Interviewer: The target is a PqqD family protein from unclassified Candidatus Omnitrophota: MDNLSKVYKKSESIIEREIEGEMILIPMLSDTVDLEKGLFLTLNETAKEIWRRIDGKRKVLDIVEDLESIYEADKDDLMLDVVGLFEELIEREMVLEVGIERIETIYDGK

The starting nanobody is: QVQLVESGGGLVQPGRSLRLSCAASGYSLSRLRMAWYRQAPGKQRELVASIRGNGRTNYADSVKGRFTISRDNGKNTVYLQMNSLKPEDTAVYYCNVWLFDYWGQGTQVTVSS

Here is the predicted structure of the unmutated complex.
């Protein structure tokens, strides 16, 4: 799956809470079942920097390139790490892929 | 919830071997970097070994040639094979998923001289 060319936005159902430099992503749902399952995700500092860059506009590859300027890591390793985080966020429904059809529909009017 | 459970620790004589396991649940091992850390009494937690999704490994200098990290994605488990154990390897060993701040209770390794 080539996620590098895709754009994602944060789900509006996720609450961010920062504790001692770490970020906790908490699903906000209308029922209590997910609270009993403990389905939150705790991000370390690097993952927090990735999360902060999910803006509904940048491709995943653009995020990798931004982070490459900050971290002294092999680009291919960083790319694997970022893609791996996105796969986890997608599985947990914490991010949503932005569709190109919606962009064309919105722009239709002058 | 992501959970990591370390096991395989124990009391061993110098020169012996142990194999640690880290079983993950609530998390699908695929492409994320996994690492083993250790913390001896009165010391800061230190990186021992890591393995990335592409199989690349890194080791602390103090364990190179003696320890091997490996991964079995079908069992959702990461291993640390520890050979030629020394008293200075005595510590609580923790596994961790890079990018996430999940730590188990750890597993005690004691190498008595």

With each chain numbered sequentially, rather than by an antibody scheme, where do they meet?

Designer: The binder's CDR1 and CDR2 loops face an acidic target helix carrying Asp77, Asp81, Glu87 and Glu88. CDR3 runs along the target strand around Thr42 and reaches between the helices. All structures and effects here are computed, with each verdict coming from a prediction and none from an experiment.

Interviewer: What does W98L+D101R do in CDR3?

Designer: It is predicted to be deleterious. Binder Trp98 originally grazes target Asn44 and Asp81, while Asp101 sits near the like-charged target Glu22. Arginine might seem a natural partner for that acid, but the variant has no reliable placement, so contacts cannot explain the loss.

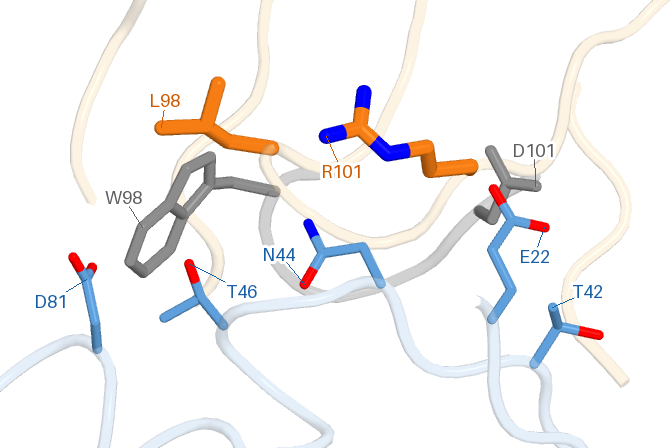
W98L+D101R overlaid on the earlier pose, with old side chains gray, new ones orange, and target Glu22, Thr42, Asn44 and Asp81 blue. Each close-up shows one of several predicted models, with close polar atoms joined by dashes; only those that persist from model to model count as bonds in the text.

Interviewer: And N54L in CDR2?

Designer: Computed binding goes down. Binder Asn54 rests against target Leu80, which leucine could plausibly suit, but the resulting complex is too uncertain to interpret.

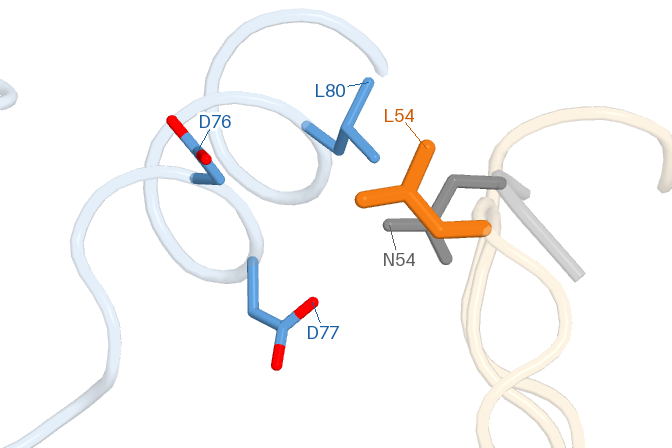
N54L beside target Asp76, Asp77 and Leu80.

Interviewer: What about L99R+Y102L?

Designer: This variant is predicted to bind more weakly. Binder Leu99 nestles among target Thr46, Ala47, Ile50, Asp81 and Leu85, and binder Tyr102 hydrogen-bonds to the target backbone. A charge may fit that largely nonpolar pocket poorly, though no dependable pose emerges and neither replacement is isolated.

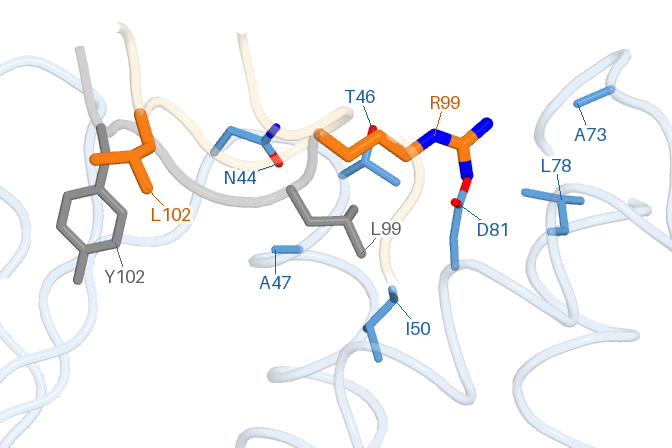
L99R+Y102L with target Asn44, Thr46, Ala47, Ile50 and Asp81.

Interviewer: How does G26R+L32I fare in CDR1?

Designer: It is predicted to be neutral. Binder position 26 trades a backbone hydrogen bond to target Arg92 for a glancing contact with Lys37, and position 32 moves from target Gly84 to Glu88. Binder Arg33 gains a salt bridge to target Asp81. These changes may cancel, and the starting design remains the current lead.

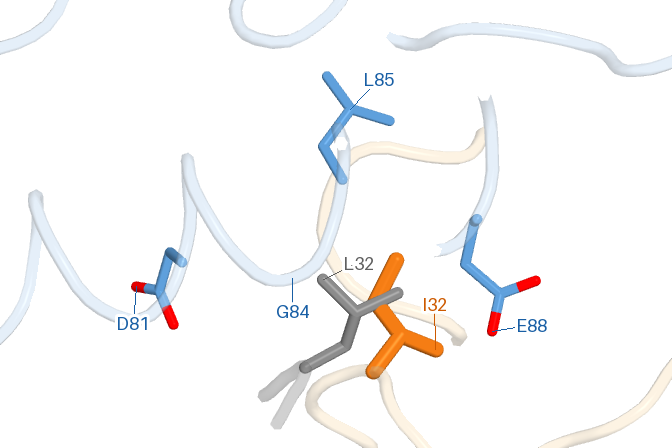
L32I among target Asp81, Gly84, Leu85 and Glu88.

Interviewer: What happens with R52T+D101S?

Designer: Computed binding goes up, making this the current lead. Binder Ser101 hydrogen-bonds to target Glu22, probably relieving the repulsion between two acids, and keeps the backbone pairing with target Thr42. In CDR2, Thr52 gives up salt bridges to target Asp77 and Asp81, but binder Arg33 takes over the latter. Neither replacement can claim the gain alone.

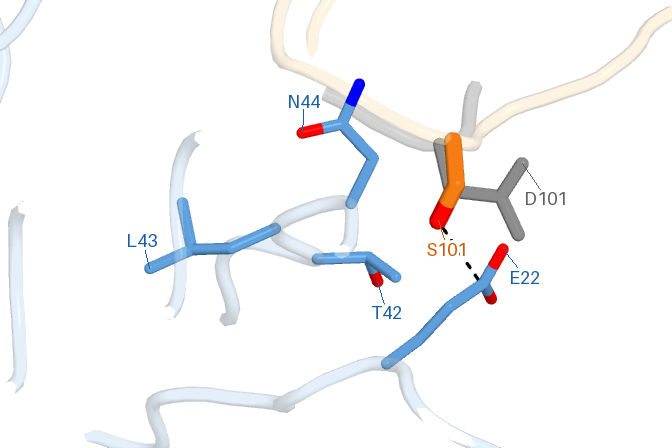
D101S beside target Glu22, Thr42 and Asn44.

Interviewer: And L99I?

Designer: It is predicted to be deleterious. Isoleucine still meets target Ala47 and Leu85, but loses leucine's contacts with Thr46 and Asp81 and its backbone hydrogen bond with Asn44. Branching nearer the backbone probably fits this pocket less well, despite similar hydrophobicity.

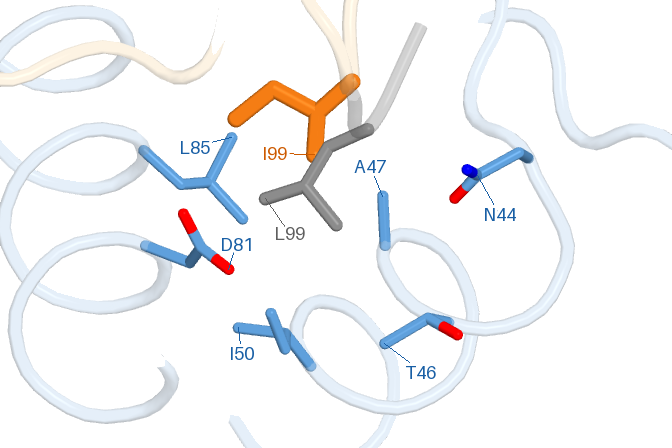
L99I among target Asn44, Thr46, Ala47, Ile50, Asp81 and Leu85.

Interviewer: What about Y27W+S28T+R33Y in CDR1?

Designer: Computed binding drops sharply. In the current lead, Tyr27 hydrogen-bonds to target Arg92, Ser28 brushes target Glu88, and Arg33 pairs with target Asp81. Removing that positive charge is a plausible cause, but three replacements and an unreliable pose leave it unproven.

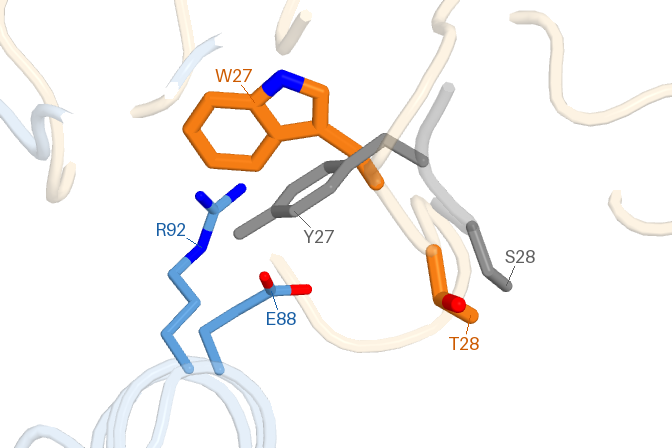
Y27W+S28T near target Glu88 and Arg92.

Interviewer: And S28Y+R31K in the same loop?

Designer: The pair is predicted to be neutral and is not kept. Binder Tyr28 finds no lasting contact, while Lys31 preserves arginine's salt bridge to target Glu87. Either positive side chain seems acceptable here.

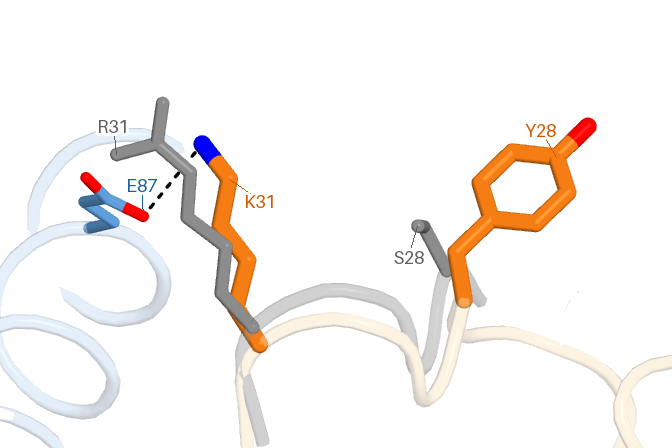
S28Y+R31K with target Glu87.

Interviewer: What does R31Y+R56K do?

Designer: The variant is predicted to bind more weakly. Binder Tyr31 touches target Glu87 but cannot form a salt bridge. In CDR2, Lys56 pairs only with target Asp77, where arginine also reaches Asp74. The pose shifts too, and reduced charge pairing may underlie the loss.

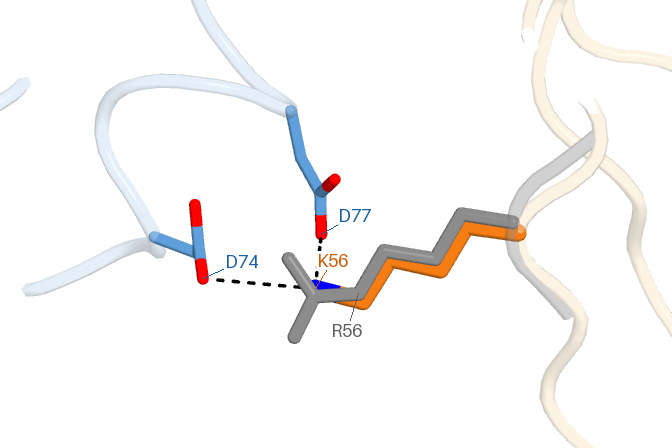
R56K beside target Asp74 and Asp77.

Interviewer: How about T52N+R56N?

Designer: Computed binding falls. Binder Asn52 turns a faint contact with target Asp77 into a hydrogen bond, but Asn56 loses the salt bridges to target Asp74 and Asp77. A neutral amide is probably a poor substitute for a cation beside these acids.

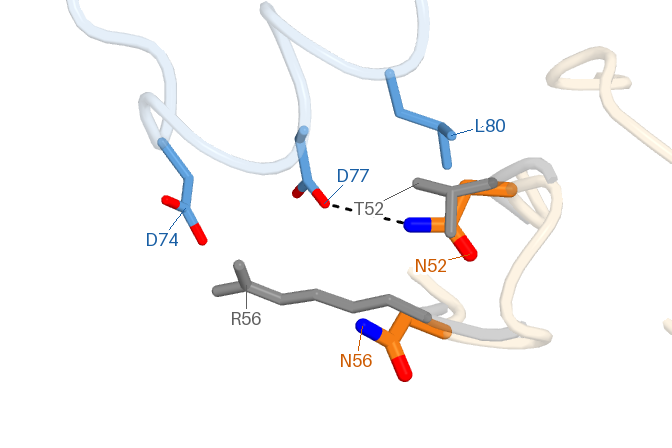
T52N+R56N with target Asp74, Asp77 and Leu80.

Interviewer: What about F100L in CDR3?

Designer: It is predicted to be beneficial and joins the current lead. Leucine retains phenylalanine's contact with target Leu41 but not Leu43. Elsewhere, binder Arg31 gains a salt bridge to target Glu91 and binder Ser101 settles against target Thr42, while some other contacts disappear. The smaller side chain may let the interface seat better, since its own contacts do not explain the gain.

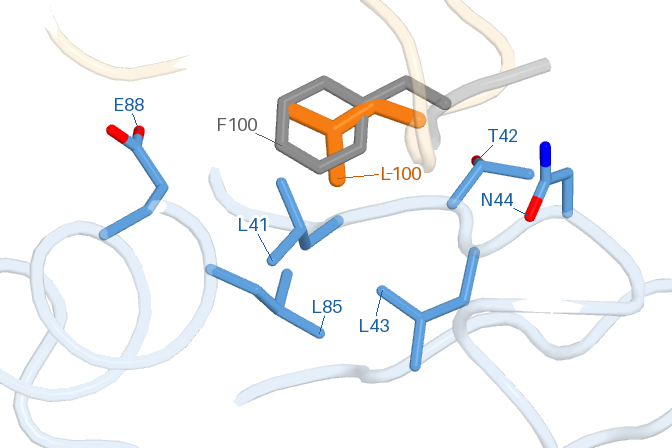
F100L among target Leu41, Leu43, Leu85 and Glu88.

Interviewer: And G53S+N54G in CDR2?

Designer: This variant is predicted to bind more tightly, and both replacements carry forward. Binder Ser53 now skims target Leu80, as position 54 does before and after. Such light contacts explain little, though moving the glycine may alter the loop's preferred shape.

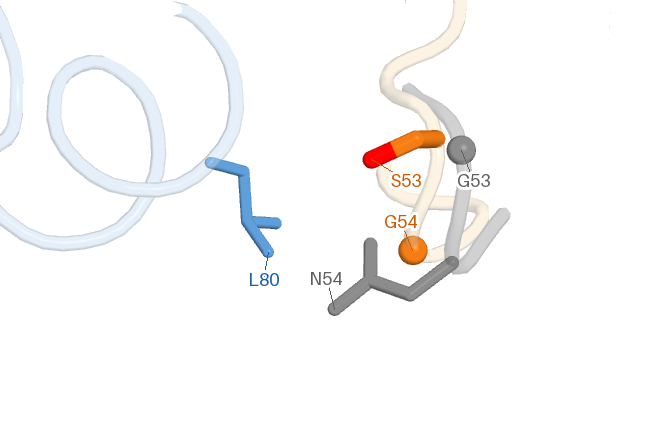
G53S+N54G beside target Leu80.

Interviewer: What does W98I do?

Designer: It is predicted to be deleterious. Binder Trp98 by now lies against target Thr46 and Asp81, whereas isoleucine holds no stable contact, perhaps lacking the ring's reach. Binder Arg31 also loses its salt bridge to target Glu87.

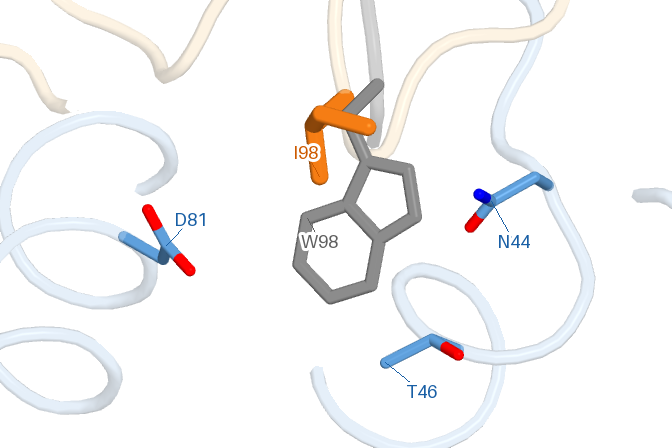
W98I near target Asn44, Thr46 and Asp81.

Interviewer: How does L29F+L32F+G54N fare?

Designer: Computed binding rises, and this becomes the current lead. Binder Phe32 lies against target Leu85 and Glu88, where leucine meets Gly84, and the restored Asn54 rests on target Leu80. Binder Ser28 gains hydrogen bonds to target Glu88, while position 29 still makes no consistent contact. The ring at 32 may cover the helix better, but its contribution is not isolated.

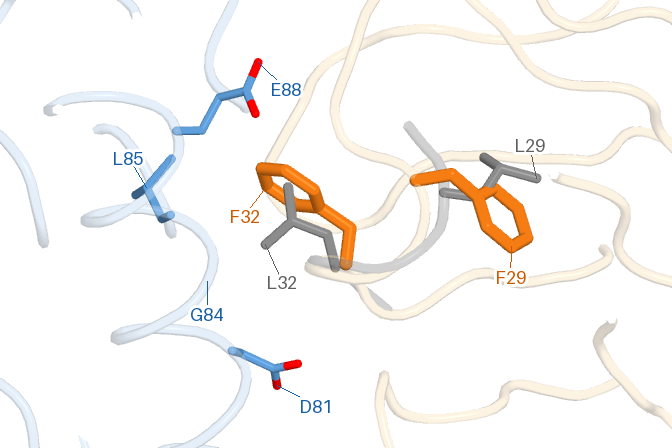
L29F+L32F with target Asp81, Gly84, Leu85 and Glu88.

Interviewer: And T52G+W98L?

Designer: Computed binding is essentially unchanged, so the current lead stays. Binder Gly52 loses contact with target Asp77, and Leu98 keeps only a trace of tryptophan's packing. A new salt bridge from binder Arg33 to target Asp77 may compensate.

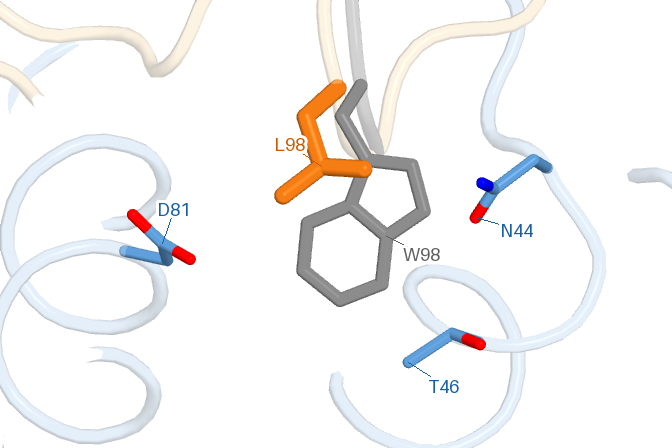
W98L near target Asn44, Thr46 and Asp81.

Interviewer: What about R33S+R56S?

Designer: It is predicted to bind more weakly. Binder Ser33 offers target Asp81 a hydrogen bond in place of a salt bridge, and Ser56 scarcely reaches target Asp77. These acids seem to favor long, positive partners.

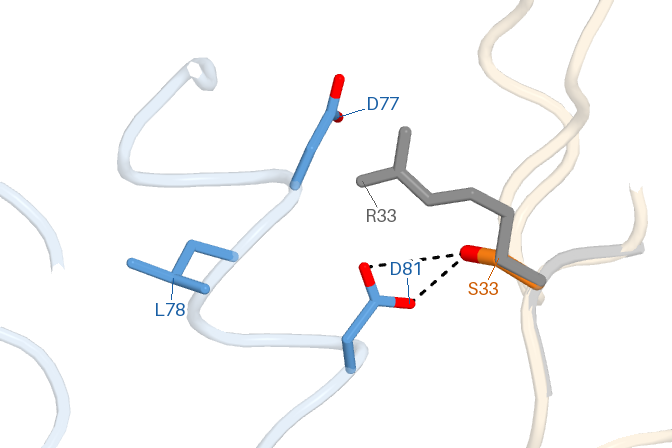
R33S beside target Asp77, Leu78 and Asp81.

Interviewer: And R31L+R33Y?

Designer: It is predicted to be strongly deleterious. Binder Leu31 still touches target Glu87 but forfeits salt bridges to Glu87, Glu88 and Glu91. Binder Tyr33 only brushes target Asp81. Losing both charges against the acidic helix is the likely reason.

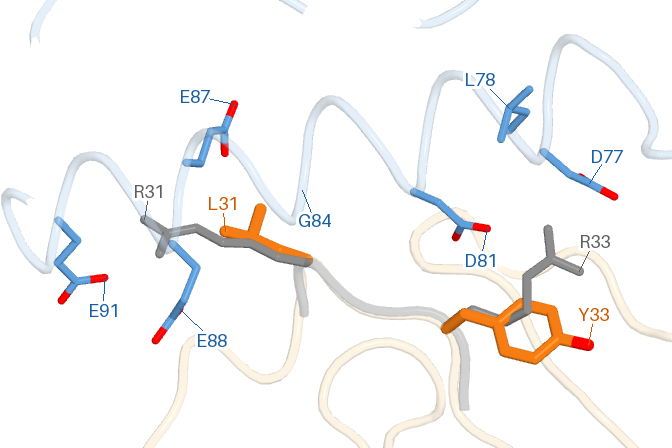
R31L+R33Y with target Asp81, Glu87, Glu88 and Glu91.

Interviewer: Which design comes out best overall?

Designer: The one carrying L29F+L32F+R52T+G53S+F100L+D101S, predicted to bind far more tightly than the start, with a confidently modelled interface: QVQLVESGGGLVQPGRSLRLSCAASGYSFSRFRMAWYRQAPGKQRELVASITSNGRTNYADSVKGRFTISRDNGKNTVYLQMNSLKPEDTAVYYCNVWLLSYWGQGTQVTVSS

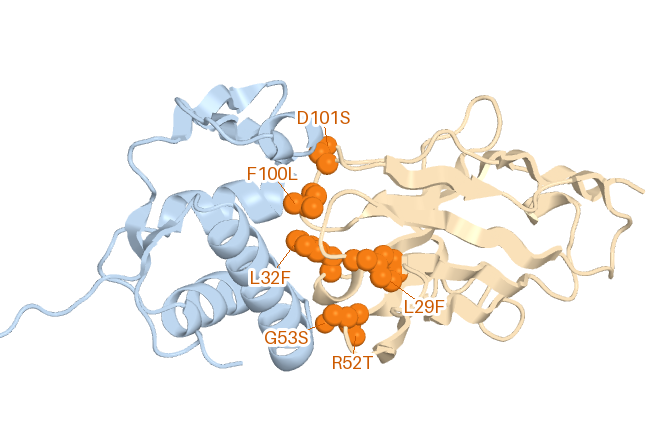
The final complex, with the target pale blue, the binder pale orange and side chains that differ from the start as orange spheres.

Interviewer: So what does this target want from a binder?

Designer: The predictions favor positive side chains along its acidic helix: binder Arg31 facing target Glu87, Glu88 and Glu91, Arg33 facing target Asp81, and Arg56 facing target Asp77. Lysine appears tolerable at 31. Every variant that removes one of these three charges fares worse, though always alongside other replacements.

In CDR3, they favor leucine at 99 in the pocket between the helices, leucine at 100 against target Leu41, and a small polar residue at 101 beside target Glu22, with backbone pairing to target Thr42 and Asn44 intact. Tryptophan suits 98, although leucine is tolerated together with T52G. The best design also has an aromatic ring at 32 against target Leu85 and Glu88, supported only in combination.

They argue against isoleucine at 98 or 99, leucine at 54, and above all the combinations that put tyrosine in place of binder Arg33.